The starting design is an 83-residue helical minibinder set against the BTB domain of human zinc finger protein 131. Every structure and outcome here is computed, so read each effect on binding as a prediction rather than a measurement.

Target sequence: TDITLIVDGHHFKAHKAVLAACSKFFYKFFQEFTQEPLVEIEGVSKMAFRHLIEFTYTAKLMIQG

Starting design: SSRLELLRIAVEAMNEILDKFEEDLEENSEKYEAIKEIIEDVREALEELEEAVEEGDEETALRIFMEEVMEKVGELLAALVKN

Predicted starting complex, target first:
């Protein structure tokens, strides 16, 4: 993992490459903020965010096998 | 096709995730309206994906999933980033 997302005080570790592969939005975001090892998330519960992140990882597996 | 079946499951799962997401956001949001609009955009893309899956059009289904559904999910995640 190469990025940490902070939600409600909790740390979620993720891979920039996975997020960028699934979204051009994250691809541009990481190009503009390349030195941000921690990204804070607000406005959502830890559990809702965890489900959303798990979906993105599952989607990558479904597409690539 | 096994890929079409997995995409059907993904549609159902994402709708459930969006339902729970909306429950969590109902009372607290400076960004509530913007986030709700993005959620609606995801649901519209999911409807298009489901139609392609029902037609058995794997190429179209995969394209919609990667280029529309996942792109809008990325917008949703990005909207939650505190600047």
């Amino acid at each position: 993992t190469d990025i940490t997302l902070i939600v409600d005080g909790h740390h979620f570790k993720a891979h920039k490459a996975v997020l960028a592969a699934c979204s051009k939005f994250f691809y541009k975001f990481f190009q503009e903020f390349t030195q941000e090892p921690l990204v804070e998330i607000e406005g959502v519960s830890k559990m809702a965010f965890r489900h959303l992140i798990e979906f993105t990882y599952t989607a990558k597996l479904m597409i690539q096998g | 096709s096994s890929r079409l079946e997995l995409l059907r499951i993904a549609v159902e799962a994402m709708n459930e995730i969006l339902d729970k997401f909306e429950e969590d956001l109902e009372e607290n949001s400076e960004k509530y309206e913007a986030i709700k609009e993005i959620i609606e955009d995801v649901r519209e893309a999911l409807e298009e994906l489901e139609e392609a899956v029902e037609e058995g059009d794997e190429e179209t289904a995969l394209r919609i999933f990667m280029e529309e559904v996942m792109e809008k999910v990325g917008e949703l995640l990005a909207a939650l980033v505190k600047n």

The binder lays its first and third helices on a largely hydrophobic surface. From helix 1, M14, I17 and F21 meet the target's L52, with A10, M14 and I17 on target F55, while D24 hydrogen-bonds to target S45. From helix 3, F65 and M70 share target F55, and V73, L76 and L77 gather around target L52. At the binder's tail, L80 and K82 make backbone hydrogen bonds to target E42 and E40, along the edge of a strand. Mutations are always in the binder, and each candidate is compared with the template, the best design so far.

The first candidate combines L6I and L80I, and is predicted to destabilize the complex. In the template, L6 rests on target M62 and L80 on target I41 and V44. Isoleucine is as hydrophobic as leucine but branches closer to the backbone, which may suit these helical sites less well. The candidate has no reliable pose, so its new contacts cannot be read.

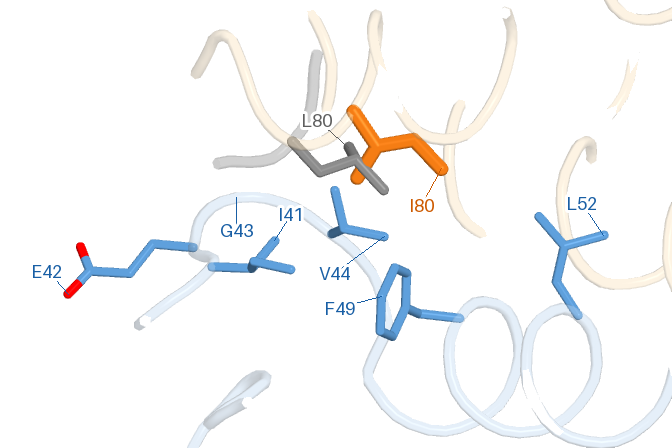
L80I beside target I41 to V44, F49 and L52, with the old side chain gray, the new one orange and target residues blue. The close-ups each come from a single predicted structure, whose polar contacts are dashed; the description keeps to bonds found in a majority of the models.

With D24L and K82V, predicted binding is reduced. Leucine cannot make the side-chain hydrogen bond that D24 offers target S45, and valine removes a positive charge lying between target E40 and E42. Either could matter, but the model cannot place this binder with confidence.

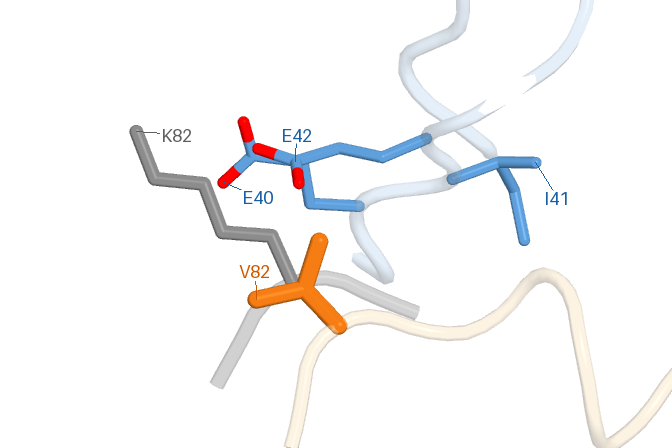
K82V with target E40, I41 and E42.

R3V, M14W, G74L and L77W together bring a predicted loss. R3 only grazes the target, as does G74, whereas M14 sits on target L52 and F55, and L77 among target F26, F49, L52 and I53. Three larger side chains may crowd the interface, though no dependable pose confirms this.

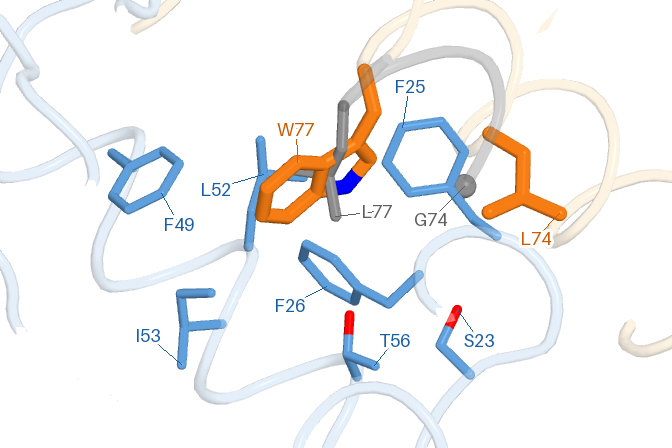
L77W and G74L among target S23, F25, F26, F49, L52, I53 and T56.

Pairing G74R with L80F is predicted to be strongly deleterious. Arginine puts a long, charged chain where glycine lay near target F25 and F26, and phenylalanine brings a rigid ring to the leucine site by the target strand. Poor fit is plausible at both, but the binder's placement is too uncertain to tell.

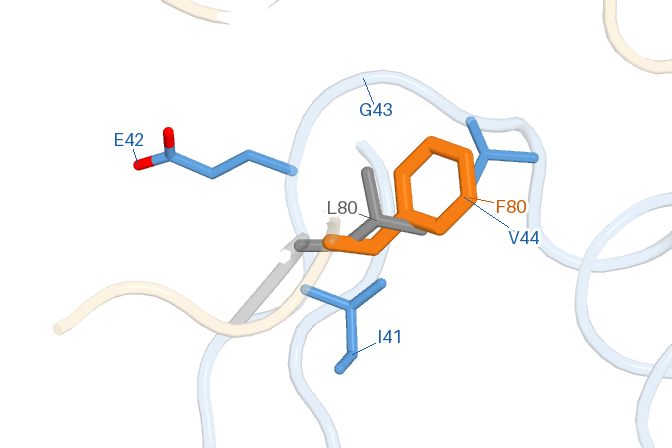
L80F next to target I41, E42, G43 and V44.

Under L6F and L80Q, the modelled interface deteriorates, leaving no trustworthy pose. Position 6 gains bulk beside target M62, and position 80 turns polar. An amide is probably a poor substitute for leucine against target I41 and V44.

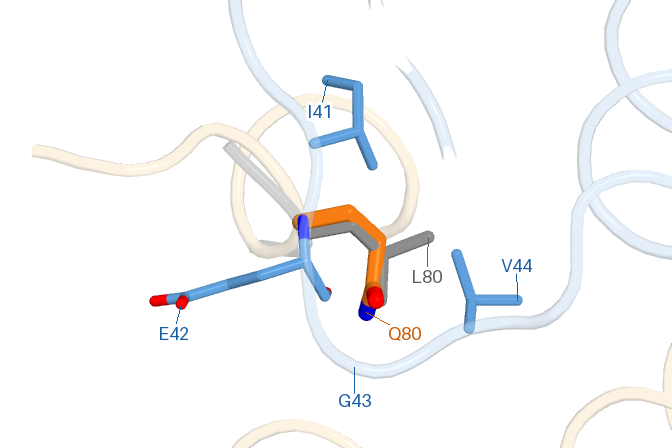
L80Q alongside target I41 through V44.

The set M14L, F21M, L62I and L80E gives a large predicted loss. F21M removes a ring from target V44, A48 and L52, and L80E puts an acid by hydrophobic residues and near target E42. M14L reshapes a contact with target L52 and F55, while L62 had no stable contact. With four changes and an unresolved pose, the cause stays open.

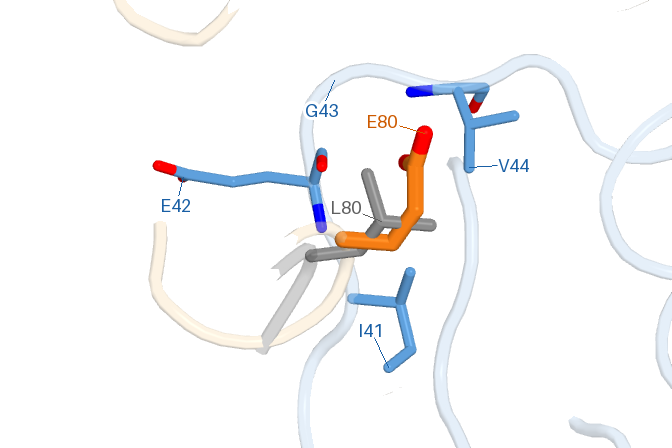
L80E, laid onto the template's pose, with target I41 through V44.

R3I with D24S leaves predicted binding essentially unchanged. I3 makes no lasting contact, and S24 still touches target S45 but without the hydrogen bond. That bond therefore seems dispensable here, and its removal alone probably does not explain the earlier D24L candidate.

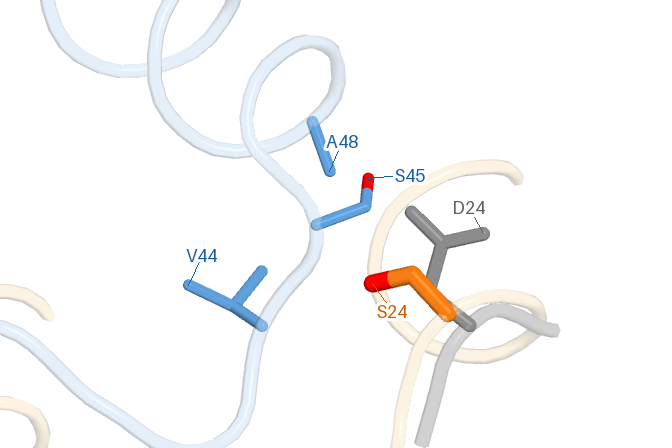
D24S near target V44, S45 and A48.

E71R and L80A are predicted to destabilize the complex. E71 had hydrogen-bonded to the backbone of target K24, and arginine would set one positive charge beside another. Alanine gives up most of the side chain that covered target I41 and V44. Both explanations are inferences, since no clear pose emerges.

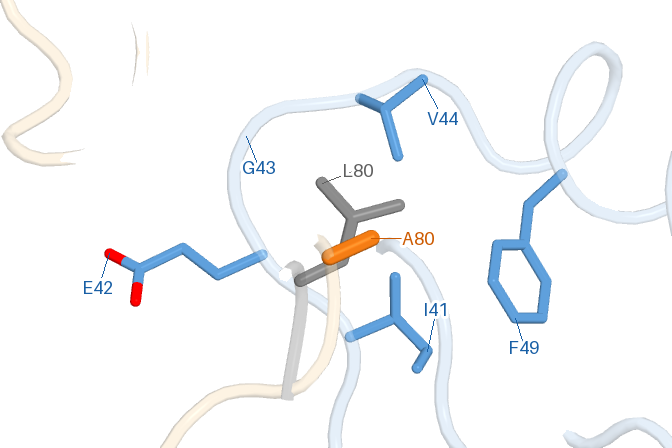
L80A with target I41 through V44 and F49.

When V73T, L76P, L80A and V81I come together, predicted binding is greatly reduced, and the pose is again uncertain. V73 and L76 both lay on target L52. Threonine adds polarity there, and proline, lacking a backbone NH, is likely to disrupt helix 3 just before the tail, where the other two mutations fall.

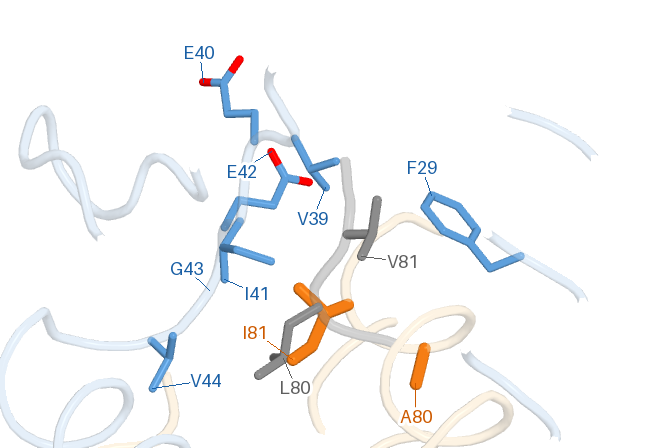
V81I and L80A, superposed on the template's pose, with target F29 and V39 through V44.

F21Y plus D24N is predicted to be deleterious. Tyrosine adds a hydroxyl to a ring that sat against target V44, A48 and L52, and asparagine removes the charge beside target S45. As serine was tolerated at 24, burying the hydroxyl is a reasonable suspect, although there is no firm pose to check.

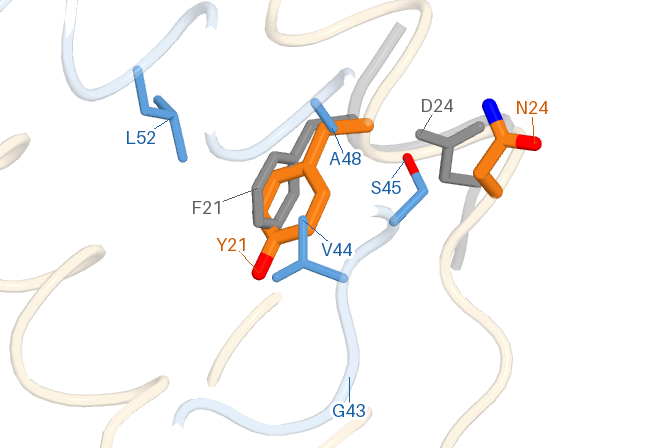
F21Y and D24N facing target G43, V44, S45, A48 and L52.

For V42I and V81I, the prediction is neutral. Binder position 42 stays off the interface. I81 keeps valine's contact with target V39 but loses target F29, and binder K31 now touches target E42. The extra carbon at 81 appears tolerated, which points to the other mutations in the earlier V81I candidate.

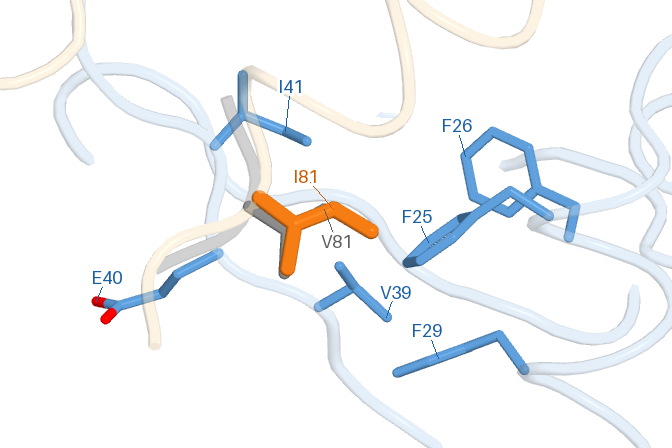
V81I among target F25, F26, F29, V39, E40 and I41.

I17M with L77H leaves the modelled interface about as good as before. M17 holds target L52 and F55 but lets go of H51. H77 keeps target F26, L52 and I53, trades F49 for C22 and S23, and hydrogen-bonds to S23. This pocket can evidently house a polar ring, perhaps because a partner lies within reach. Gains and losses elsewhere seem to cancel.

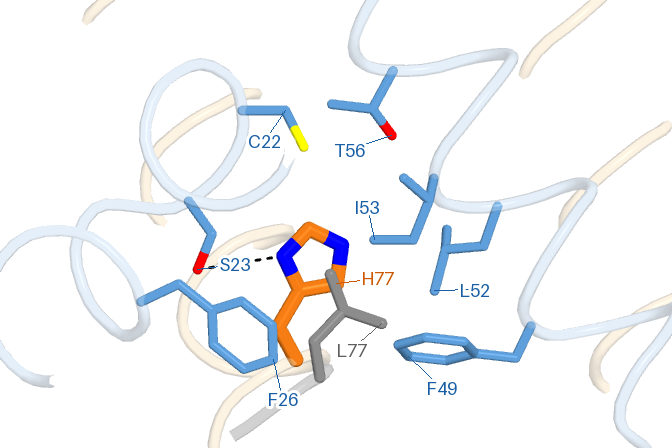
L77H with target C22, S23, F26, F49, L52, I53 and T56.

A10K and K20M are predicted to stabilize the complex greatly. A10 lay against target F55 and M62, whereas K10 stays on F55 and adds hydrogen bonds to its backbone and to target T58. Lysine suits such an edge, with a hydrocarbon stem for the ring and an amine for the oxygens beyond. K20 had no steady partner, but M20 covers target M47, A48 and H51. Both plausibly contribute, and the gain comes even though binder E71 leaves target K24. This candidate becomes the template.

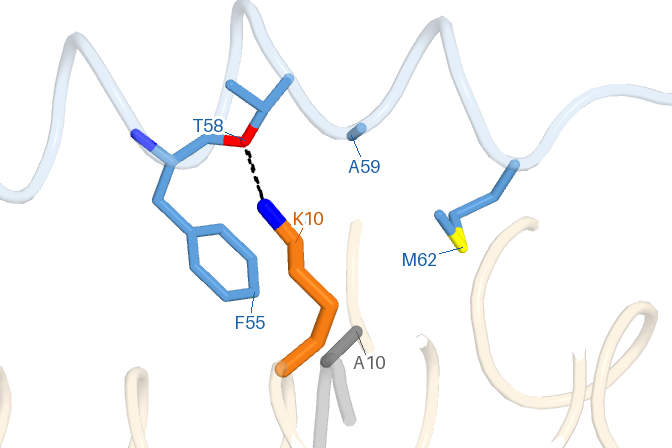
A10K beside target F55, T58, A59 and M62.

With L62M and M66A, the modelled interface improves. Binder residue 62 shifts from the target's own M62 to target I63, and A66 keeps the contact that M66 had with that isoleucine. Binder F65 now reaches it too, and K10 adds packing on target T58 and M62. The smaller residue at 66 may let this end settle more closely, though neither mutation is tested alone. Both are carried forward.

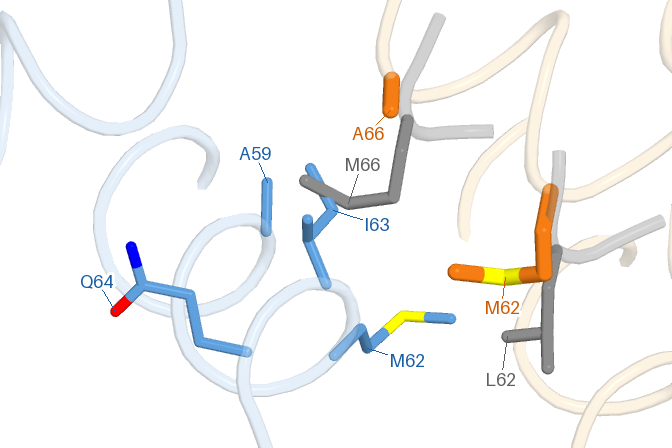
L62M and M66A with target A59, M62, I63 and Q64.

L6M and E16R are predicted to be neutral. M6 rests on target M62 as leucine did, and position 16 has no regular contact with either charge. Binder E71 regains its hydrogen bond to the backbone of target K24 without evident benefit, so the template stays.

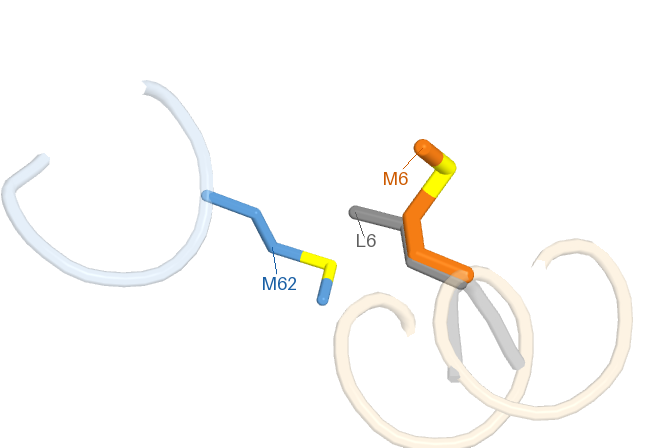
L6M against target M62.

A large predicted loss follows L77A and K82Q. In this template L77 touches target F49 and L52, while A77 touches only target F26. Q82 loses the lysine's salt bridge and backbone hydrogen bond to target E40, and binder L80 loses its backbone bond to target E42. The tail appears to come off the strand, whether through an underfilled pocket, the missing charge or both.

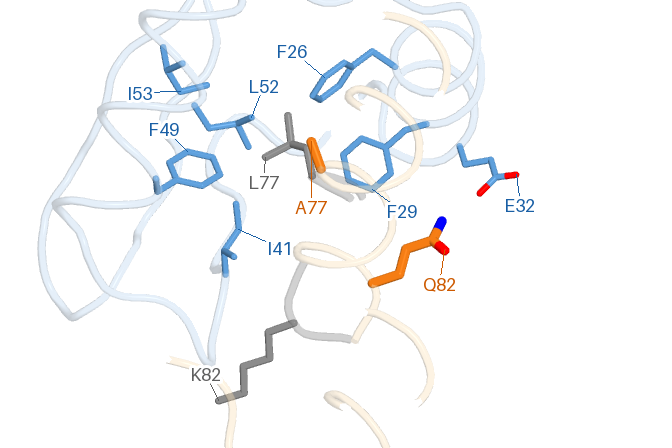
L77A and K82Q with target F26, F29, E32, I41, F49, L52 and I53.

M14L, E40A, E47R and F65L together are predicted to be beneficial. L14 keeps methionine's contact with target F55, while L65 retains target I63 and gives up F55 and A59. Binder positions 40 and 47, on helix 2, stay clear of the target, although removing two acids could ease repulsion from its acidic strand. Binder L25 and Y32 gain target G43 and V73 gains target L52, while several other contacts disappear. The contacts single out no cause, and all four mutations enter the template.

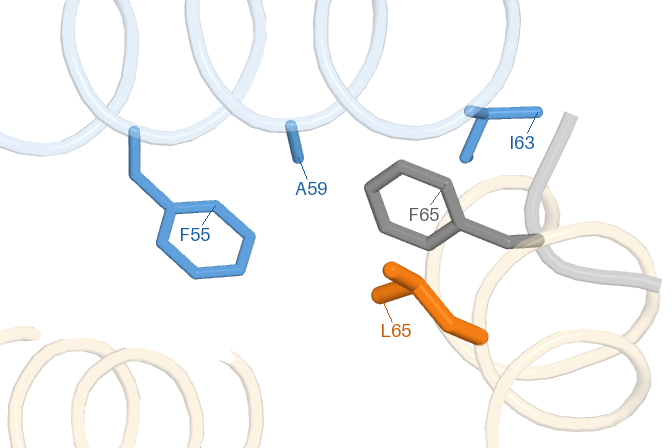
F65L near target F55, A59 and I63.

With L6V and L14F, predicted binding is reduced. V6 still meets target M62, and F14 touches target L52 as well as F55. However, binder I17 loses target F55, K31 loses its salt bridge to target E42, and Y32 leaves target G43. The ring may displace its neighbors, or the shorter valine may pack less well.

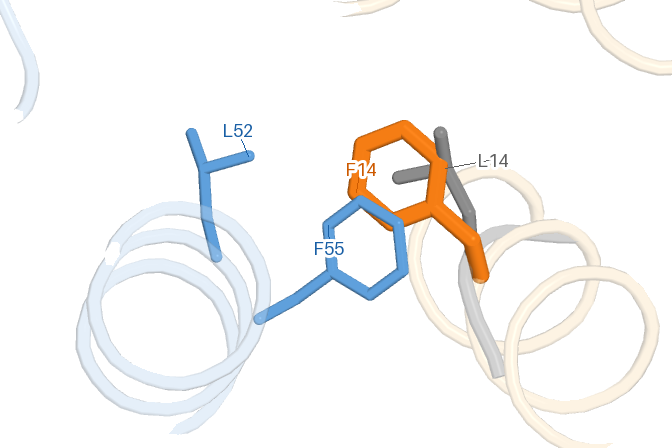
L14F against target L52 and F55.

E5R and L77I are predicted to destabilize the complex. Position 5 faces no target residue before or after. I77 keeps target L52 but exchanges C22 and I53 for F26 and F49, while binder L76 slips off target L52 and L25 off target G43. Despite new contacts from binder F21 and V81, the altered branching probably fits less well, though a charge effect from E5R cannot be excluded.

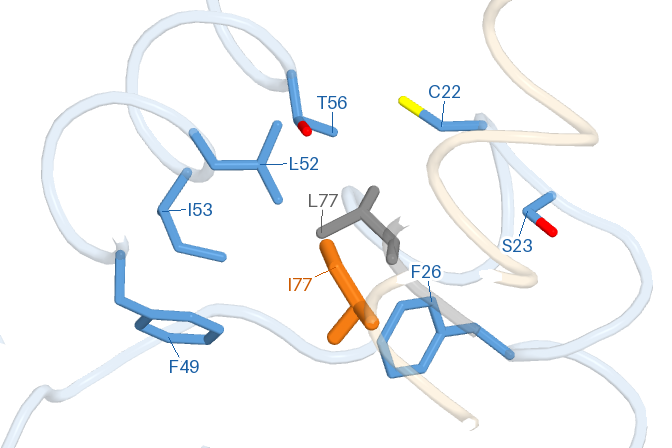
L77I among target C22, S23, F26, F49, L52, I53 and T56.

The best design overall carries A10K, M14L, K20M, E40A, E47R, L62M, F65L and M66A. Its interface is modelled with confidence, and its predicted binding is greatly improved over the start.

Final design: SSRLELLRIKVEALNEILDMFEEDLEENSEKYEAIKEIIADVREALRELEEAVEEGDEETAMRILAEEVMEKVGELLAALVKN

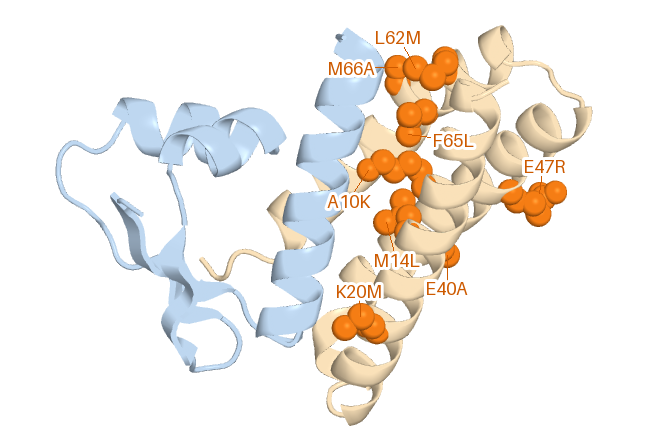
The final complex, with the target pale blue, the binder pale orange and side chains that differ from the start as orange spheres.

The predictions favor a hydrophobic center over target L52 and F55, supplied by binder L14, I17, F21, V73, L76 and L77. Medium-sized side chains suit position 14, where both aromatic variants appear in losing candidates. Position 77 does well with leucine and tolerates histidine, while alanine, isoleucine and tryptophan accompany predicted losses.

Around this center, the favored design has lysine at 10 reaching target F55 and T58, and methionine at 20 covering target M47, A48 and H51. Binder L6, M62, L65 and a small A66 line the patch formed by target M62 and I63. Position 24 accepts aspartate or serine beside target S45.

At the target's strand, the predictions favor keeping binder L80 and K82, with their backbone bonds to target E42 and E40. Every candidate replacing either fares worse, although always alongside other mutations. They likewise argue, with the same caveat, against bulk at binder position 74, proline in helix 3 and replacing the binder's F21.